Nanobody variants against a bacterial N-acetyltransferase domain protein

The target was a bacterial protein containing an N-acetyltransferase domain. Its binding site spanned loops, helices and strands, mixing charged side chains with aromatic and proline surfaces.

Target sequence: MKLIRPDRKYIQSYIEANEEDEMFRPHVERRFNNPETIIERAYNFEHGINLPINYVRATTFWLIDNEKFIGEISIRHELNSFLINYDGHIGYEIRQSECRKGYGTKMLSMALMYCKETLNLHKVLITCDDDNIGSIKVIENNGGILENKVKNRLPRGNVTTRRYWINI

Starting nanobody (VHH) sequence: QLQLVESGGGLVQAGGSLRLSCTASGSAFTMGWFRQGPGKEREFVASIGVFDGDTYYADSVKGRFTISRDNAKNTLYLQMNSLKSEDTAVYYCAASVDEVRPHRYHHWGKGTRVTVSS

All structures were modeled, so every effect on binding is a prediction rather than a measurement. Numbering runs sequentially along each chain, without an antibody scheme. Each round altered the template, meaning the best design up to that point.

Round 1 made R104F at a binder arginine that formed a salt bridge with target Asp129 and lay against Leu154. The variant ranked far worse. It could not be placed reliably on the target, but phenylalanine cannot pair with a carboxylate, so losing the bridge was a likely cost.

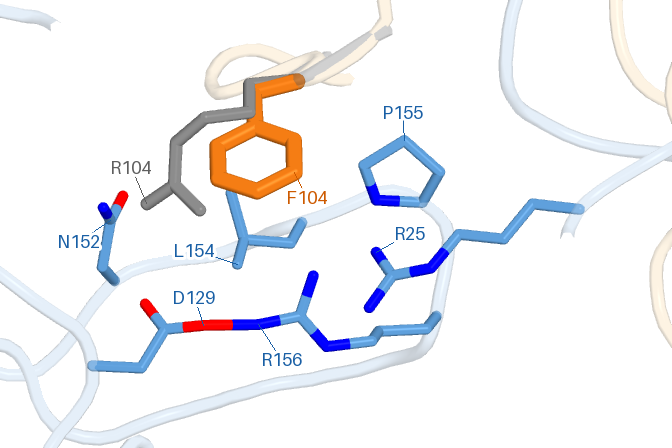
R104F near target Asp129 and Leu154, with the old side chain in gray, the new one in orange and target residues in blue. Dashes in these pictures mark polar contacts in a single prediction; some don't hold up in repeat predictions, and the text doesn't count them.

Round 2 tried S47T, where the binder's serine had no lasting contact with the target. The ranking was essentially unchanged, and the template was kept. Threonine made no lasting contact either, which probably explains why its extra methyl mattered little.

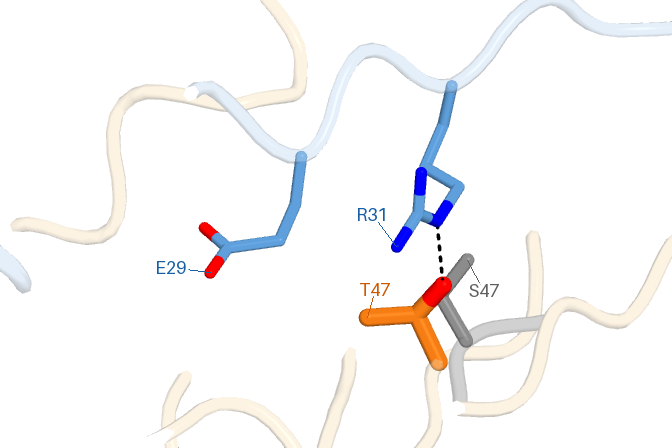
S47T with target Glu29 and Arg31.

Round 3 combined F51M/Y56E. Binder Phe51 had rested against target Arg41, Phe45 and Pro52, and binder Tyr56 against target Arg30. The pair was computed to be unfavorable. No dependable binding geometry emerged; removing two aromatic rings may have cost packing, though their effects could not be separated.

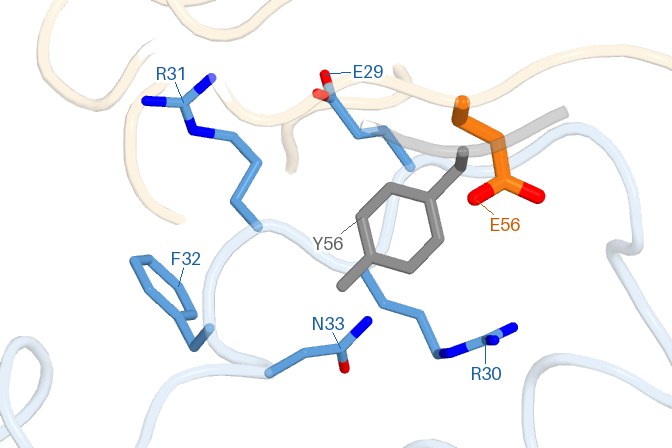
Y56E with target Arg30, Arg31 and Asn33.

In round 4, D54Y/E99K replaced binder Asp54, which touched target Asn33, and binder Glu99, which hydrogen-bonded to target Ser74 and formed a salt bridge with Arg76. The variant was predicted to bind far more weakly. Its placement was uncertain. Lysine facing Arg76 would plausibly be repelled, but the bulky tyrosine may also have contributed.

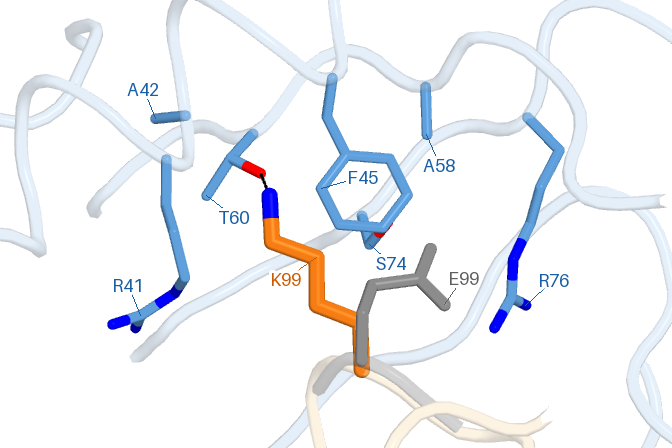
E99K with target Phe45, Ser74 and Arg76.

Round 5 made F51M/P102G, changing the binder ring that met target Arg41, Phe45 and Pro52 and the proline that met target Arg31. This ranked far worse, leaving the new contacts unresolved. Glycine may have loosened the nanobody's long third binding loop, although neither substitution was tested alone.

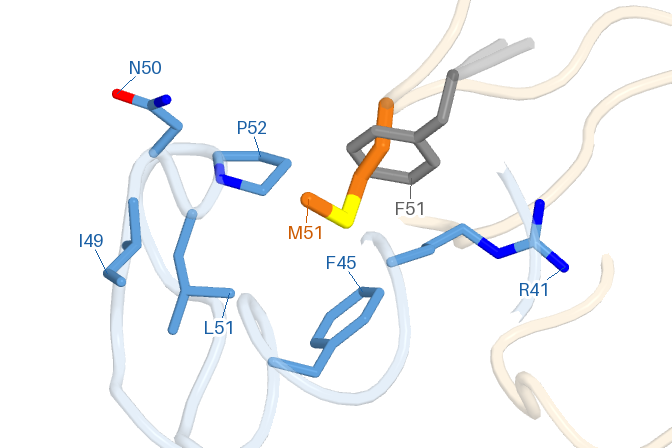
F51M with target Arg41, Phe45 and Pro52.

Round 6 introduced Y105I where the binder's tyrosine lay against target Pro155. It was predicted to destabilize the complex greatly. The model gave no trustworthy arrangement, but aromatic faces often stack well on proline, and branched isoleucine probably could not reproduce that fit.

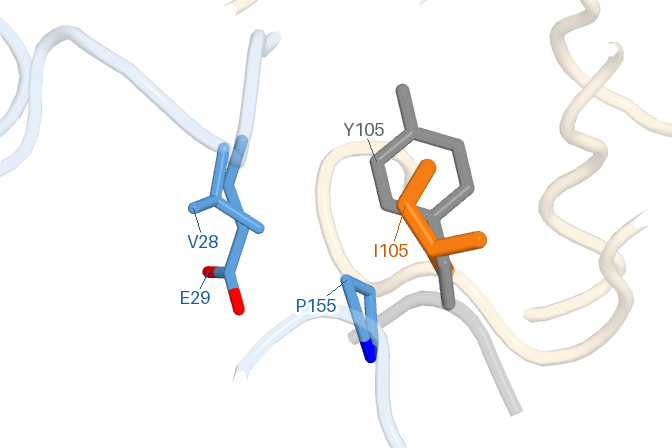
Y105I with target Val28, Glu29 and Pro155.

Round 7 tested D54Q at the binder aspartate beside target Asn33. The variant ranked better and became the template. Gln54 only grazed target Asn34, but hydrogen bonds appeared from binder Asp52 to target Asn34 and from the backbone of binder Glu99 to target Asn33. Binder Phe44 also reached target Val28, while binder Phe51 left target Arg41. Removing a negative charge near Asp52 may have let that binder loop settle more comfortably.

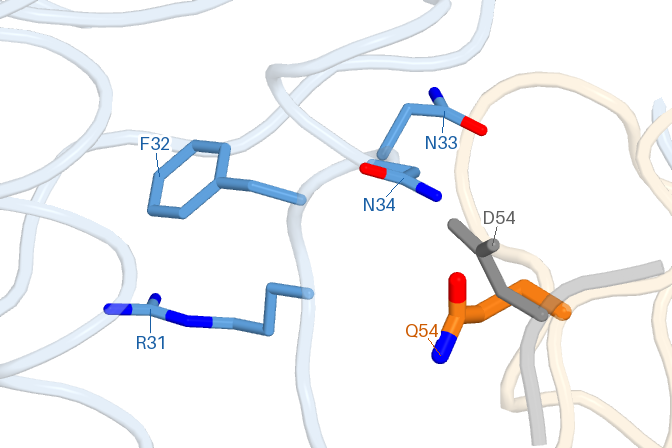
D54Q with target Asn33 and Asn34.

Round 8 made R104G, removing the binder side chain that paired with target Asp129 and touched Leu154. This was computed to be strongly unfavorable, and no reliable complex was obtained. With both a large ring and glycine faring poorly here, the arginine's charge and reach seemed more important than bulk.

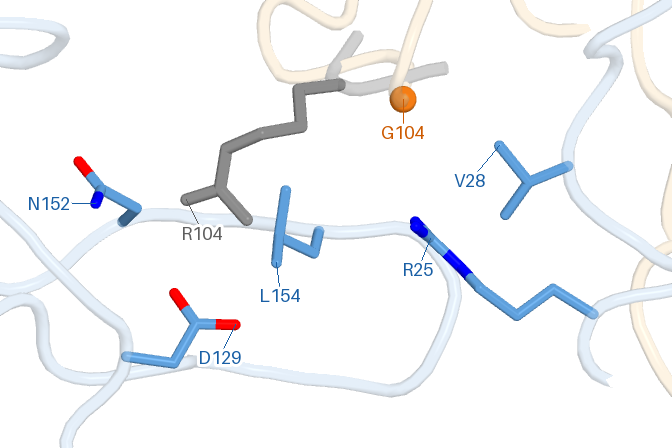
R104G with target Asp129, Asn152 and Leu154.

Round 9 paired Q54S/E99A. Binder Gln54 had only brushed target Asn34, whereas binder Glu99 engaged target Asn33, Phe45, Ser74 and Arg76. Much weaker binding was predicted. The new contacts could not be assigned, but alanine can form neither the salt bridge nor the side-chain hydrogen bond, a plausible cause that the accompanying serine left unproven.

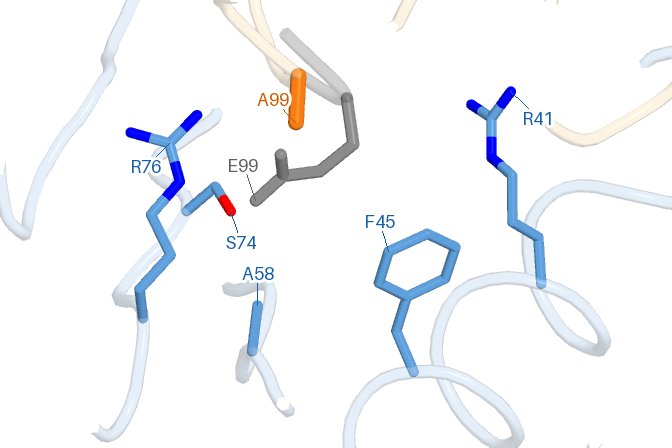
E99A with target Phe45, Ser74 and Arg76.

In round 10, F51L replaced the binder ring then touching target Phe45 and Pro52. It ranked far worse. Leucine kept both neighbors and added Arg41, yet binder Asp52 lost its hold on target Asn34 and Thr37, and binder Val97 lost a backbone hydrogen bond to target Tyr55. Despite some new packing elsewhere, the flat ring may have seated the nanobody better, consistent with both methionine-containing variants.

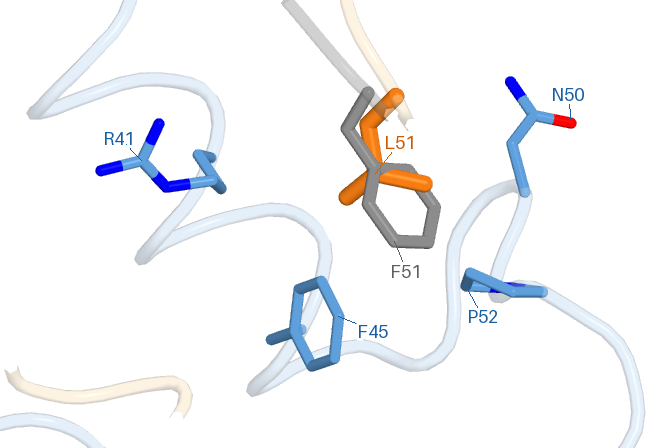
F51L with target Arg41, Phe45 and Pro52.

Round 11 made V97L/H103E. Binder Val97 had touched target Phe82 and hydrogen-bonded through its backbone to Tyr55, while binder His103 lay against target Glu29 and Arg30. The pair was predicted to stabilize the complex and was carried forward. Leu97 nestled against Tyr55 and Phe82, and Glu103 stayed on Arg30, though close to the like charge of target Glu93. Binder Asp52 lost its hydrogen bond to target Asn34. Fuller hydrophobic packing or an acid beside Arg30 could explain the gain, but neither was isolated.

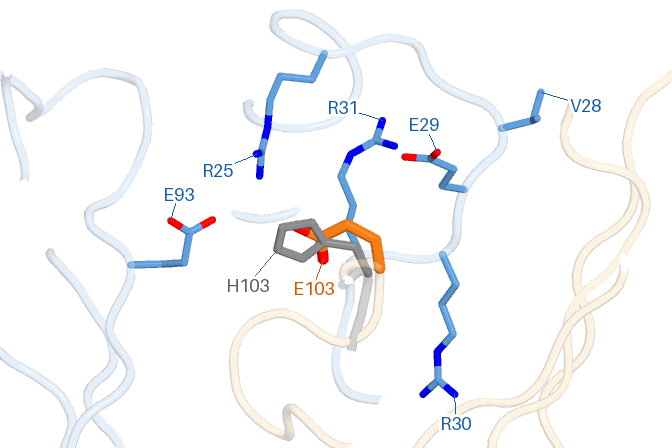
H103E with target Glu29, Arg30 and Glu93.

Round 12 tried Y105W at the binder tyrosine on target Pro155. The substitution was computed to be highly unfavorable. Tryptophan retained Pro155 and reached target Glu29, while binder Arg104 left target Leu154 and gained a salt bridge with Asp87. These contacts did not readily explain so large a drop, though the bigger ring may have displaced the loop. Together with isoleucine, this suggested a position sensitive to shape.

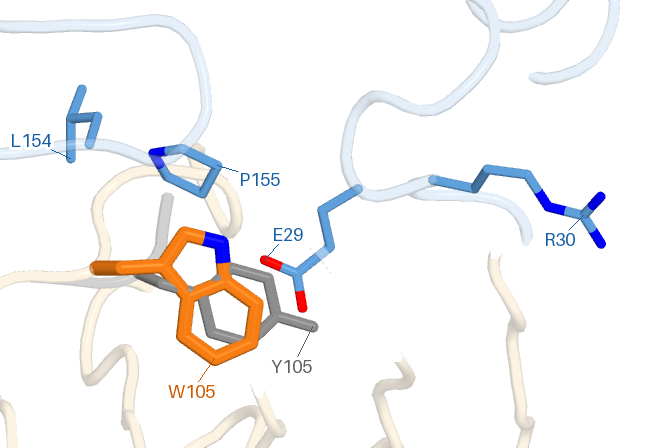
Y105W with target Glu29, Leu154 and Pro155.

In round 13, D52E lengthened a binder aspartate that rested on target Asn34. The variant ranked worse. Glu52 touched target Thr37 and formed a salt bridge with Arg41, but also approached negatively charged Glu29. That repulsion, with contacts lost elsewhere to target Arg31, Asn33 and Phe45, may have outweighed the new bridge.

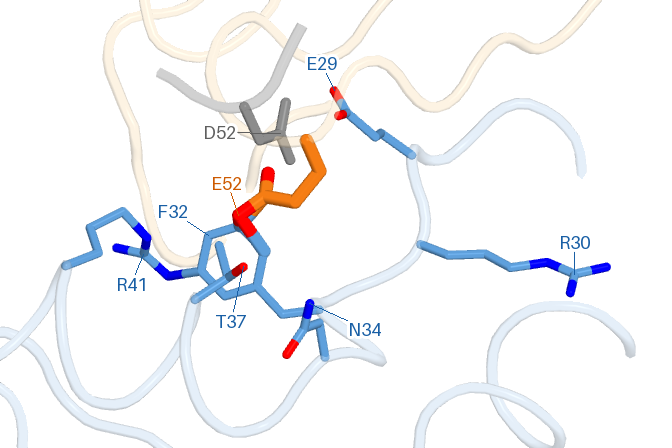
D52E with target Glu29, Asn34, Thr37 and Arg41.

Round 14 introduced D98Y at a binder aspartate that paired with target Arg76 while sitting near Asp87. It was predicted to bind much more weakly and had no well-defined position on the target. Losing the salt bridge or crowding in a ring probably cost more than any relief from the neighboring acid.

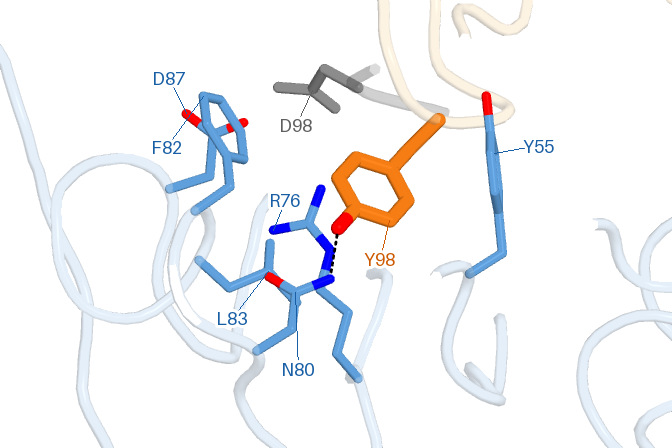
D98Y with target Arg76, Phe82 and Asp87.

Round 15 made F29M, where the binder's phenylalanine touched target Arg41 and Phe45 and its backbone hydrogen-bonded to Tyr55. The variant was predicted to bind more tightly and became the template. Methionine preserved those contacts and added packing against Tyr55. Binder Leu97 gained a backbone hydrogen bond to that same tyrosine and binder Val100 reached target Ile73, although binder Phe51 left target Pro52. A flexible hydrophobic chain may have fitted this aromatic patch better than a rigid ring.

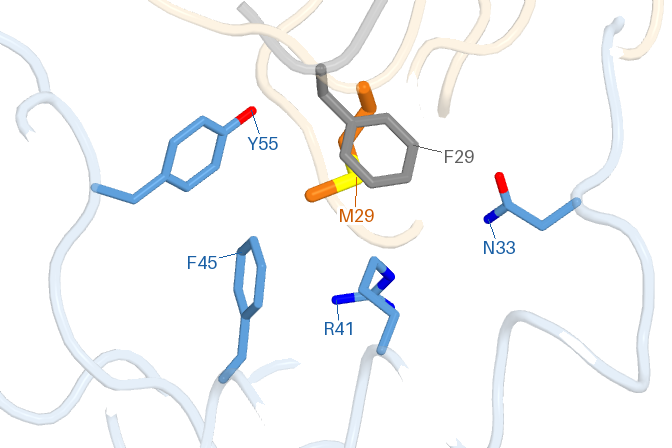
F29M with target Arg41, Phe45 and Tyr55.

Round 16 tested G49R at a binder glycine in faint contact with target Arg31. It ranked about level with the template and was not retained. Arg49 hydrogen-bonded to the backbone of target Glu29 and Arg31 and leaned on Phe32. Binder Met29 and Phe51, however, lost target Arg41 and Phe45 respectively, so gains and losses may have canceled.

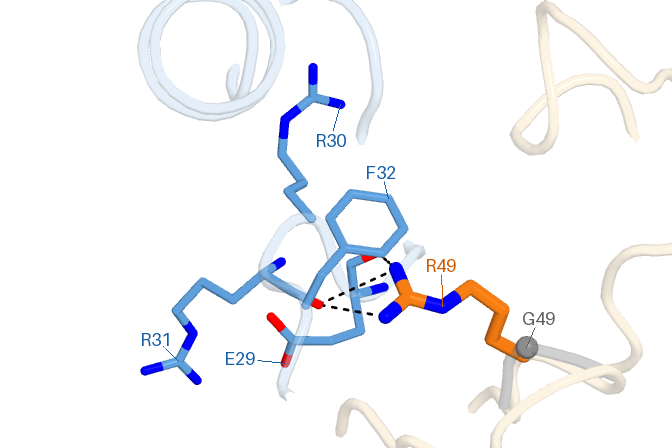
G49R with target Glu29, Arg31 and Phe32.

The best design overall was the round 15 variant, carrying F29M/D54Q/V97L/H103E. It ranked far better than the start, and its interface was modeled with confidence.

Final sequence: QLQLVESGGGLVQAGGSLRLSCTASGSAMTMGWFRQGPGKEREFVASIGVFDGQTYYADSVKGRFTISRDNAKNTLYLQMNSLKSEDTAVYYCAASLDEVRPERYHHWGKGTRVTVSS

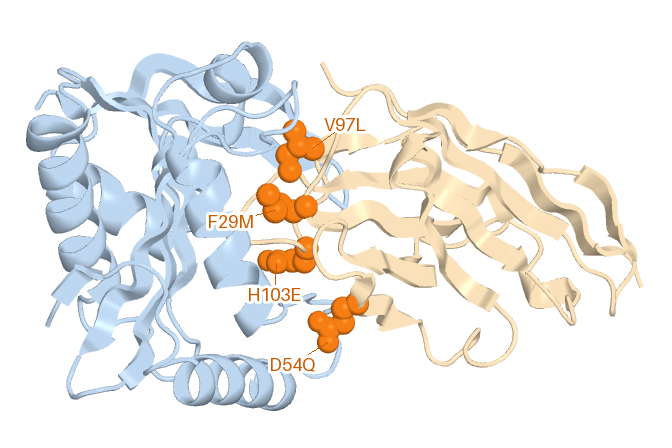
The whole final complex, with the target in pale blue, the binder in pale orange and side chains that differ from the start as orange spheres.

Overall, the predictions favored an interface carried by the nanobody's long third loop, with charges matched to the target. They preferred arginine at binder position 104, facing target Asp129, and aspartate at 98, although its bridge to target Arg76 was absent from the final model. Glutamate at 99, facing target Ser74 and Arg76, was supported only by paired substitutions. For packing, they favored binder Tyr105 on target Pro155, and binder Phe51 and Met29 against target Arg41 and Phe45. Neutral glutamine was preferred to aspartate at binder position 54, and Leu97 with Glu103 was favored as a pair.

Binder positions 47 and 49 tolerated the substitutions tried without benefit. The predictions argued against removing the loop's matched charges, swapping the rings at 51 or 105 for aliphatic chains, enlarging the ring at 105, or lengthening the acid at 52. Against this target, added contacts alone did not ensure a better ranking.